Mutating a nanobody against a Spiribacter glutaredoxin family protein

A tyrosine on a helix near the C-terminus, offering both a broad aromatic face and a hydrogen-bonding hydroxyl, was the most distinctive residue of this site. The target was a glutaredoxin family protein from Spiribacter sp. 2438, and the binder was a nanobody (VHH).

Target sequence: MKVMHFYTTEGCRLCDEALQWVIPIMERLSVKLEVIEIMDEASLEKAYGERIPVLAWSHGAESLDWPFDRAAVYRFGMHS

Starting nanobody: EVQLVESGGGLVQAGGSLRLFCAASGFTVSTAVMAWLRQAPGKRREWVALIDPDGDTYYADSVKDRFTISRDNAKNTVSLQMNSLKPEDTAIYFCARLDSPDADLWGQGTQVTVSS

Backbone model:
């Protein structure tokens, strides 16, 4: 099962807006999307705190950093 | 049974045009995420163009402004208009449905060869 992580934090308005249109794209591609709060772990905050929102496959090292648009999200979700 | 069948490939000189067709059976193309991908000899398969259920279209940078994806819901087909073809566009082109929960659905492919 391929799982996509969406890294975000409470209060990130930019992340919230992006998530609204990322969700239907992930559904259309049949990709499971997990929303991850980075402030819950110091390692996540260190890795992603200045980069959010970030999409990343749960398996592998590939990530898609902000800024991204719908085309980039489709492209990233098609190629695991 | 769900099936995708590509057609319209061939040999064309650089600067020429071709139109590819993908006939779908067993599902409705307008409810799916439909895409064209291509694979050149010795290279990985890459996406080319995508049309989503809302009718929005997306393209790889290498083909943007030269290729147009569209669909004909009455005929249940997806097509790819390819203009200003370059030798680098030479590949087997595949039609795909990308929103299957079990696996992506692919056609058998159609060869496009662009000579200089």
């Amino acid at each position: 099962m391929k799982v996509m992580h969406f890294y975000t934090t409470e209060g990130c308005r930019l992340c919230d807006e992006a998530l609204q249109w990322v969700i239907p794209i992930m559904e259309r591609l049949s990709v499971k999307l997990e929303v991850i709060e980075i402030m819950d772990e110091a390692s996540l905050e260190k890795a992603y705190g200045e980069r959010i929102p970030v999409l990343a496959w749960s398996h592998g090292a590939e990530s898609l950093d902000w800024p991204f648009d719908r085309a980039a999200v489709y492209r990233f979700g098609m190629h695991s | 049974e769900v099936q995708l069948v590509e057609s319209g490939g061939g040999l064309v000189q650089a600067g020429g045009s071709l139109r590819l067709f993908c006939a779908a059976s067993g599902f409705t193309v307008s409810t799916a995420v439909m895409a064209w991908l291509r694979q050149a000899p010795g290279k990985r398969r890459e996406w080319v163009a995508l049309i989503d259920p809302d009718g929005d279209t997306y393209y790889a940078d290498s083909v943007k402004d030269r290729f147009t994806i569209s669909r004909d819901n009455a005929k249940n087909t997806v097509s790819l208009q390819m203009n200003s073809l370059k030798p680098e566009d030479t590949a087997i082109y595949f039609c795909a449905r990308l929103d299957s929960p079990d696996a992506d659905l692919w056609g058998q492919g159609t060869q496009v060869t662009v000579s200089s």

Every structure and outcome here was computed, and none was tested at the bench. Each candidate was made from the baseline, meaning the best design so far. The first baseline was the starting nanobody, which could not be placed on the target with confidence. Mutations always refer to the nanobody, and numbering runs sequentially along each chain, without an antibody scheme.

Candidate 1. Ser100His, in CDR3, left predicted affinity about the same. The histidine only grazed target Leu29, and the serine had no reliable contacts to compare it with. Such a light touch probably buried too little surface to matter, and the starting sequence stayed as the baseline.

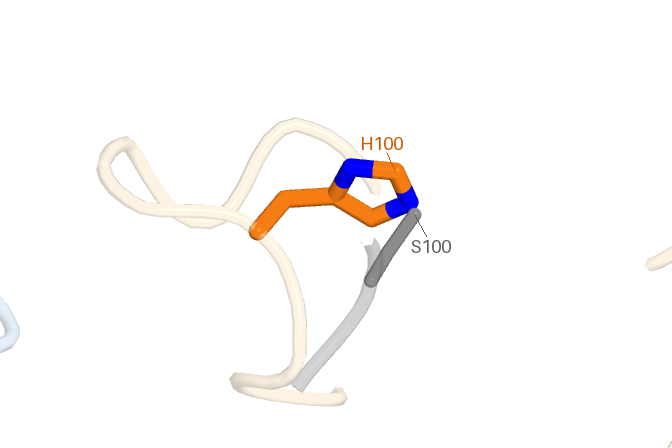
Ser100His is shown with the old binder laid onto the new pose, the old side chain gray and the new one orange; target residues, blue in close-ups, are too distant to appear. Each close-up shows one of several predicted models, with close polar atoms joined by dashes; some don't hold up in repeat predictions, and the text doesn't count them.

Candidate 2. Leu98Ile with Asp99Tyr was neither favored nor disfavored by the calculation. These CDR3 mutations reshaped an aliphatic side chain and traded an acid for an aromatic ring. The binding mode remained uncertain, leaving no contacts to interpret, and neither mutation was kept.

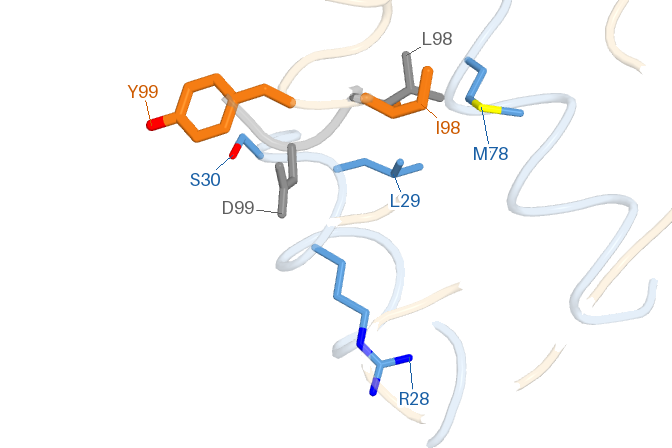
Leu98Ile and Asp99Tyr are shown with target Arg28, Leu29, Ser30 and Met78.

Candidate 3. Pro101Leu, in CDR3, gave a better predicted binder and became the baseline. The nanobody now had a defined pose, with CDR2 against target Arg28 and Tyr74 and the CDR3 backbone hydrogen-bonded to target Leu29 and Ser30. Leu101 itself made no consistent contact, so its packing did not explain the gain. Proline restricts the backbone and lacks an amide hydrogen, and removing it may have let the neighboring residues settle against the target.

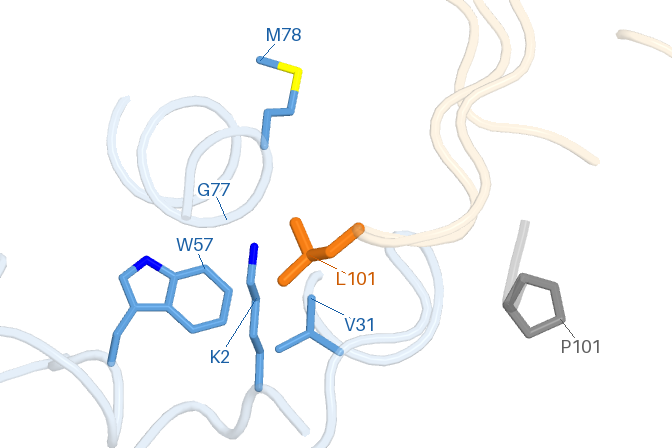
Pro101Leu is shown with target Lys2, Val31, Trp57, Gly77 and Met78, with the old binder laid onto the new pose.

Candidate 4. Asp52Lys, Asp54Tyr, Asp99Tyr and Ser100Trp together were expected to reduce affinity sharply. In the baseline, CDR2 residues Asp52 and Asp54 both formed salt bridges with target Arg28, and Asp52 also hydrogen-bonded to target Tyr74. In CDR3, the backbone of Asp99 bonded to target Ser30, and that of Ser100 to the backbone of target Leu29. The candidate had no dependable pose and was dropped. Removing both CDR2 acids while putting a lysine beside an arginine was a plausible cause, although no mutation was isolated.

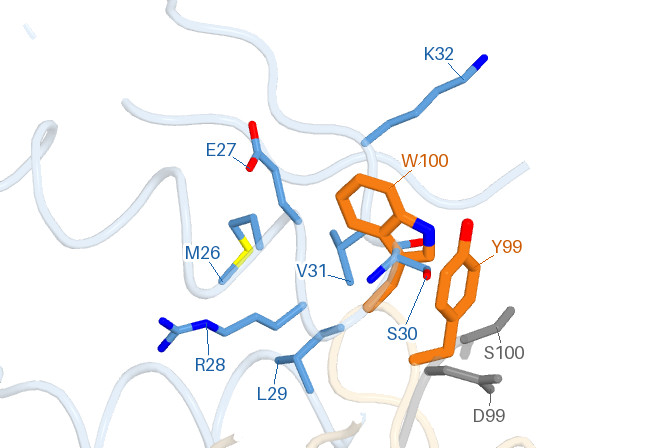
Ser100Trp and Asp99Tyr are laid onto the earlier design's pose beside target residues Met26 through Lys32.

Candidate 5. Leu98Val made no appreciable difference to expected affinity. Leu98 in CDR3 had rested against target Met78, whereas valine touched both Met78 and Leu29, and binder Asp52 picked up packing against target Tyr74. Either aliphatic residue seemed to suit this nonpolar patch. The baseline kept its leucine.

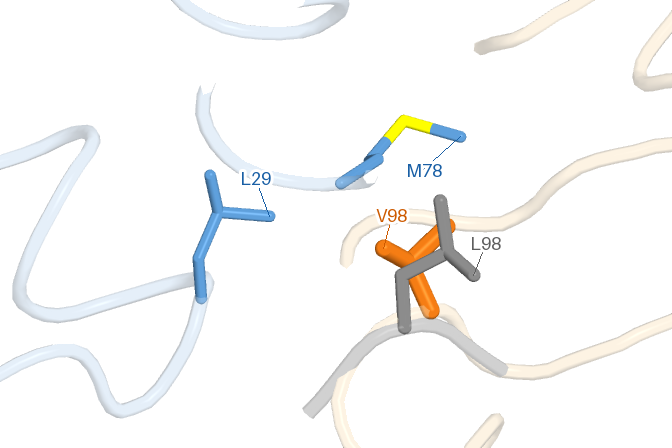
Leu98Val is shown with target Leu29 and Met78.

Candidate 6. The combination of Val33Ile, Pro53Gly, Tyr58Arg and Tyr59Lys was disfavored by the calculation. Val33 in CDR1 had touched target Arg28 and Tyr74. In CDR2, Pro53 had met target Arg28 and Tyr58 had lain across target Arg70, Ala71 and Tyr74, while Tyr59 made no lasting contact. The pose became uncertain, and the set was discarded. Lost aromatic packing, a looser loop or added positive charge near the target's arginines could each have contributed.

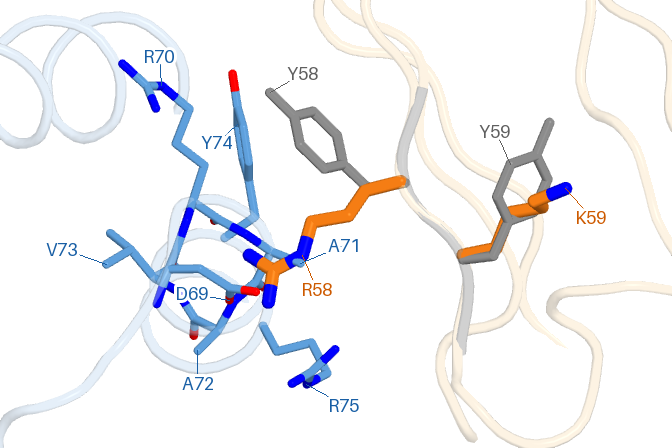
Tyr58Arg and Tyr59Lys are laid onto the earlier design's pose beside target residues Asp69 through Arg75.

Candidate 7. Leu101Asn was predicted to bind about as well as the baseline. Unlike leucine, the asparagine settled against target Ser30. Binder Asp99 also gained a hydrogen bond to that serine and binder Asp52 packed against target Tyr74, but binder Leu50 lost touch with target Met78. The gains and the loss may have offset each other, and Leu101 stayed.

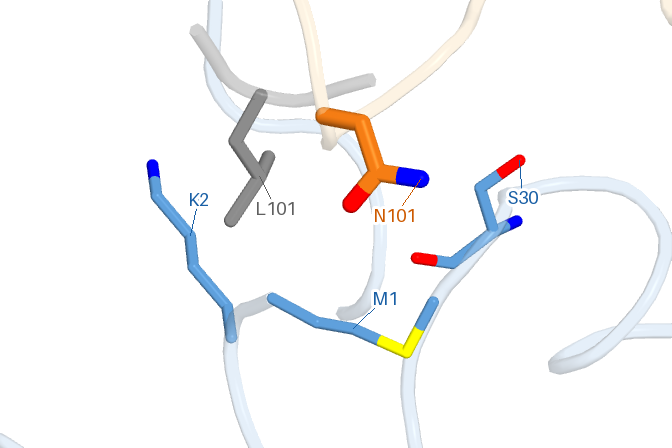
Leu101Asn is shown with target Met1, Lys2 and Ser30, with the old binder laid onto the new pose.

Candidate 8. Ser100Asn with Leu101Val also left computed affinity essentially unchanged. Asn100 kept the serine's main-chain bond to target Leu29, packed against target Lys2 and Val31, and added hydrogen bonds to Lys2 and the backbones of target Leu29 and Gly77. Val101 reached target Ser30, and the shifts elsewhere matched those of candidate 7. Polar groups must shed water to bond with each other, which may be why the richer network brought no advantage. The pair was not kept.

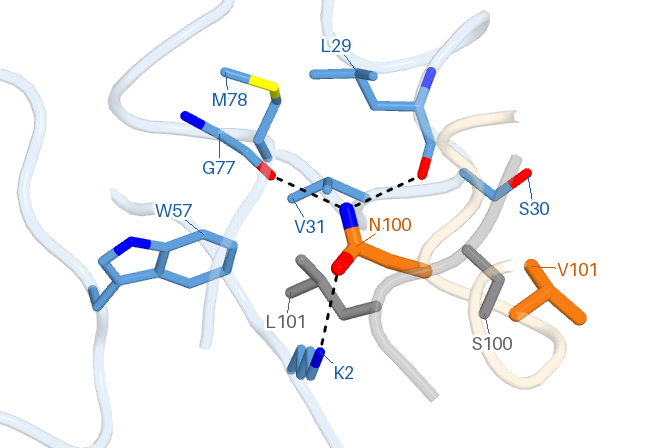
Ser100Asn and Leu101Val are shown with target Lys2, Leu29, Ser30, Val31, Trp57, Gly77 and Met78.

Candidate 9. Tyr58Val produced a poorer predicted binder. The CDR2 tyrosine had covered Arg70, Ala71 and Tyr74 on one face of a target helix, and with valine the nanobody could no longer be placed reliably. A short, branched side chain probably could not span that surface as a ring did. This single mutation gave direct support for retaining Tyr58.

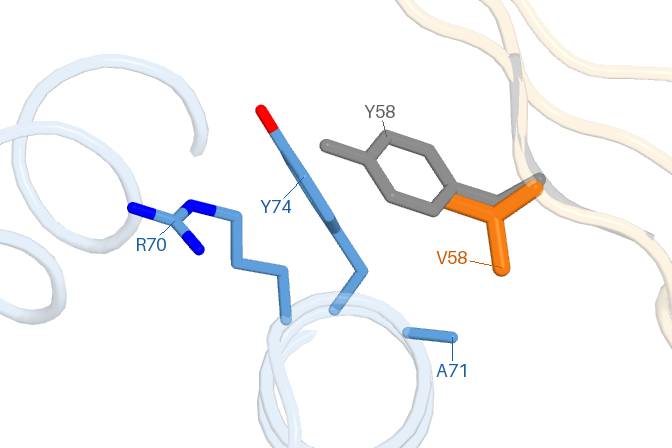
Tyr58Val is laid onto the earlier design's pose beside target Arg70, Ala71 and Tyr74.

Candidate 10. With Val33Phe, the nanobody was expected to be a weaker binder. The CDR1 valine had fitted against target Arg28 and Tyr74, while phenylalanine left the pose unresolved. Both side chains are hydrophobic, so the likelier problem was too much bulk between two large target residues. Val33 remained.

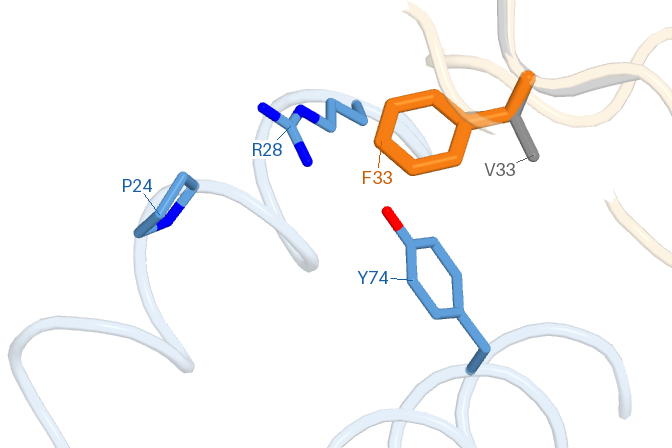
Val33Phe is laid onto the earlier design's pose beside target Pro24, Arg28 and Tyr74.

Candidate 11. Leu98Val, Ser100Trp, Leu101Asn and Asp104Ser, all in CDR3, were expected to enhance affinity greatly, and all four entered the baseline. Position 98 shifted from target Met78 to Leu29. Trp100 kept the main-chain bond to target Leu29, added one from its backbone to target Lys2, and nestled among target Ile25, Met26, Leu29, Val31, Trp57, Val73, Tyr74 and Gly77. Asn101, replacing an unengaged leucine, touched target Met1 and Ser30 and bonded to the backbone of target Lys2. Position 104 had no persistent contact before or after. Elsewhere, binder Asp102 gained a salt bridge to target Lys2 and binder Asp99 a hydrogen bond to target Ser30, while binder Asp52 lost its bridge to target Arg28 and gained packing against target Tyr74. Filling a hydrophobic pocket with an indole was a tempting explanation, but the result belonged to the whole set, including two mutations that had been neutral alone.

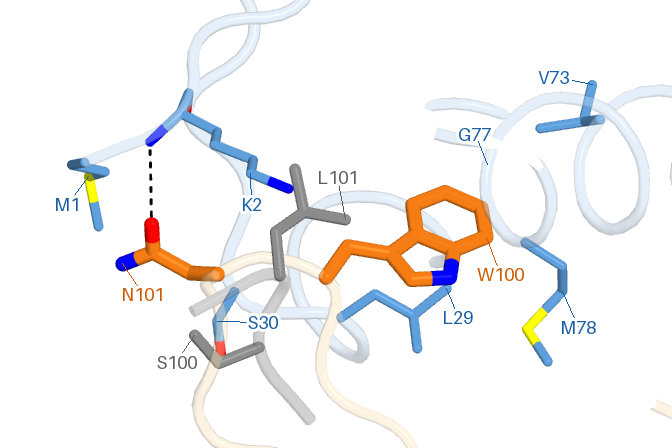
Ser100Trp and Leu101Asn are shown with target Met1, Lys2, Leu29, Ser30, Val73, Gly77 and Met78.

Candidate 12. Trp100Gly came out about level with the baseline in predicted affinity. Glycine gave up all the pocket packing and retained only the main-chain bond to target Leu29. Binder Asp52 regained its salt bridge to target Arg28, and neighboring CDR3 residues rearranged their contacts with target Met1, Leu29 and Ser30. Either those shifts compensated or the indole mattered less than its contacts suggested, so tryptophan alone could not be credited with the previous gain. The baseline retained Trp100.

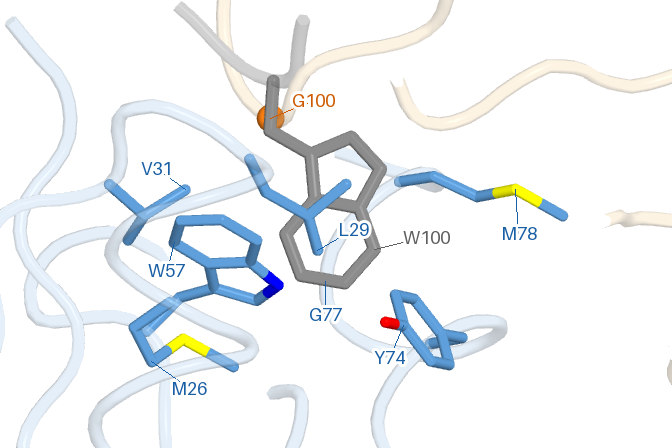
Trp100Gly is shown with target Met26, Leu29, Val31, Trp57, Tyr74, Gly77 and Met78.

Candidate 13. Leu50Thr with Ala103Asn was strongly favored by the calculation and became the baseline. Leu50 in CDR2 had touched target Tyr74 and Met78, and threonine kept only Tyr74. Framework residue Trp47 gained packing against target Ala71 and Tyr74, plus a backbone hydrogen bond to target His79, while binder Val33 and Asp52 lost their contacts with that tyrosine. The smaller residue at 50 may have let the target helix settle toward the framework. Position 103 in CDR3 made no stable contact in either form, but an indirect contribution could not be excluded.

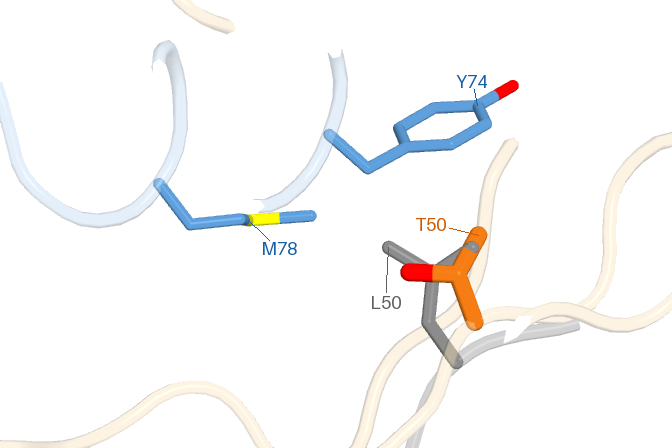
Leu50Thr is shown with target Tyr74 and Met78.

Candidate 14. Asn101Glu gave a far poorer predicted binder. Asparagine had touched target Met1 and Ser30 and bonded to the backbone of target Lys2. Glutamate engaged only Met1, through packing and a bond to its backbone, and binder Trp100 lost contact with target Val73. The longer side chain lacked asparagine's amide donor and added a charge between binder Asp99 and Asp102, either of which might have disturbed the loop. Asn101 was retained.

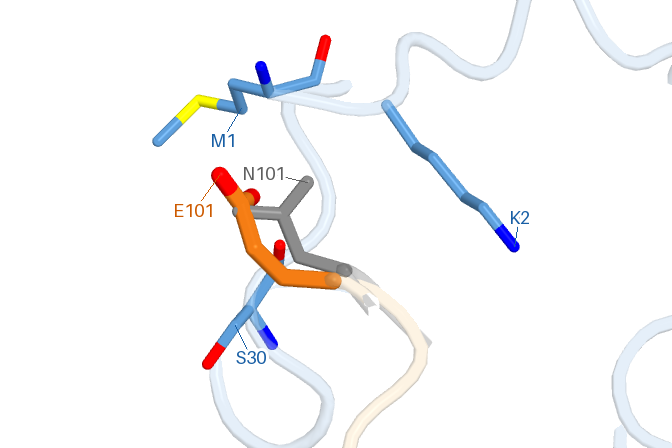
Asn101Glu is shown with target Met1, Lys2 and Ser30.

Candidate 15. Val33Ala, Pro53Trp, Tyr58Asn and Trp100Gly were together expected to make a much weaker binder. Binder Val33 had touched target Arg28 and Leu29, binder Pro53 had met the same arginine, and binder Tyr58 and Trp100 had covered the helix face and filled the pocket, respectively. No trustworthy pose remained, and the set was dropped. Since Trp100Gly had been tolerated on an earlier baseline, suspicion fell more on the other mutations or their combination. Losing the ring at 58 fitted the earlier results, but was not isolated here.

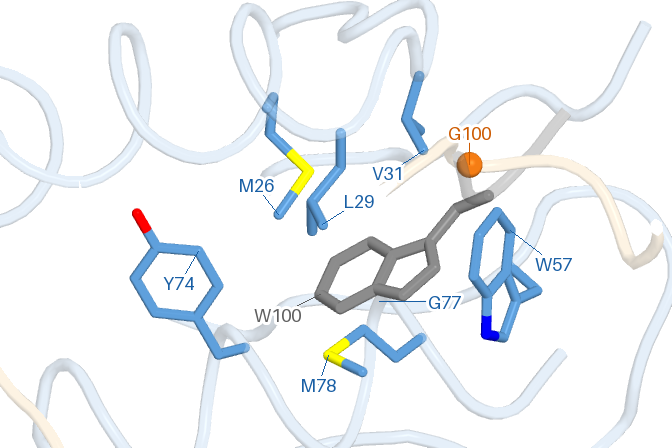
Trp100Gly is shown among target Met26, Leu29, Val31, Trp57, Tyr74, Gly77 and Met78.

Candidate 16. Asp54Leu was expected to reduce affinity. The CDR2 aspartate had formed a salt bridge with target Arg28, and leucine merely lay against it. Nonpolar contact apparently could not replace the charge pair, so Asp54 stayed.

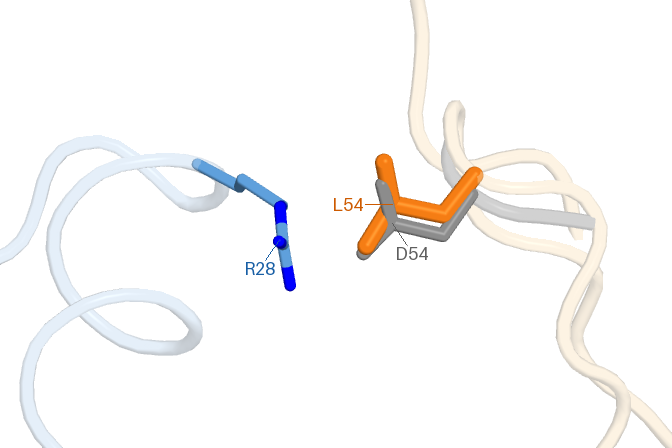
Asp54Leu is shown with target Arg28.

Candidate 17. Asp54Glu was neutral in the calculation. Glutamate preserved the salt bridge to target Arg28 despite its extra methylene. Alongside the leucine result, this suggested that charge mattered more than exact length at this position. The baseline was unchanged.

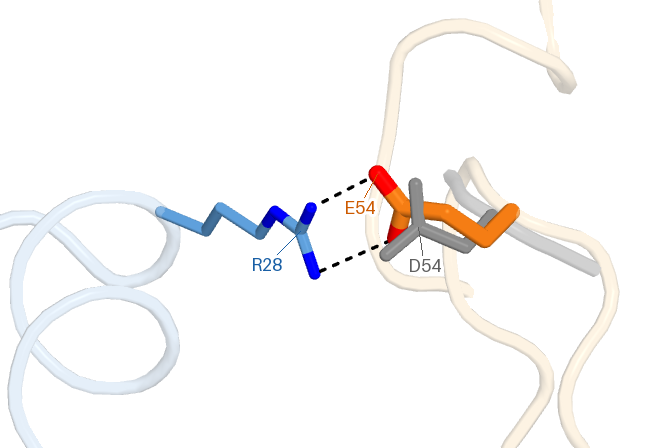
Asp54Glu is shown with target Arg28.

The best design overall was candidate 13, a far better predicted binder than the start, with a confidently modelled interface. It carried Leu50Thr, Leu98Val, Ser100Trp, Pro101Asn (by way of leucine), Ala103Asn and Asp104Ser.

Final nanobody: EVQLVESGGGLVQAGGSLRLFCAASGFTVSTAVMAWLRQAPGKRREWVATIDPDGDTYYADSVKDRFTISRDNAKNTVSLQMNSLKPEDTAIYFCARVDWNDNSLWGQGTQVTVSS

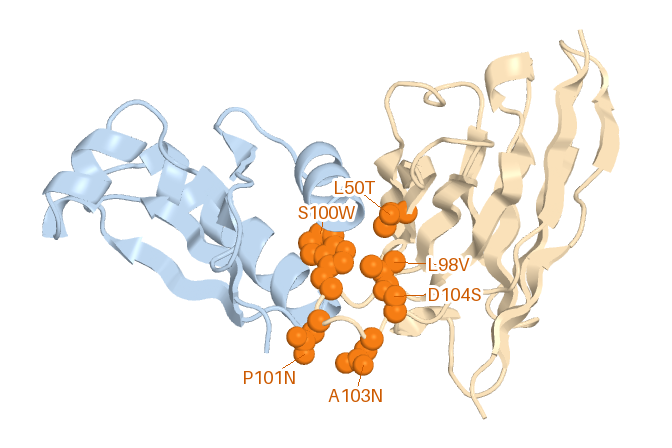
The whole final complex is shown with the target pale blue, the binder pale orange and the side chains that differ from the start as orange spheres.

Around target Arg28, the predictions favored an acidic CDR2. Binder Asp52 and Asp54 supplied salt bridges, glutamate served about equally well at 54, and compact Val33 and Pro53 packed alongside. Against the helix bearing target Tyr74, they favored a binder with aromatic Tyr58 and Trp47 and a small Thr50, although Trp47 was never varied and the threonine arrived together with Asn103.

In CDR3, the preferred arrangement had an aliphatic residue at 98 against target Leu29 and Met78, a main-chain bond from position 100 to target Leu29, and a neutral asparagine at 101 beside the target's N-terminus. Binder Asp99 and Asp102 paired with target Ser30 and Lys2, respectively. Tryptophan at 100 filled the hydrophobic pocket, though glycine did about as well when tried alone. The binder changes the predictions argued against were phenylalanine at 33, a nonpolar replacement for the acid at 54, loss of the ring at 58, and proline or glutamate at 101. Added positive charge in CDR2 also looked unfavorable, but that evidence came only from combined mutations.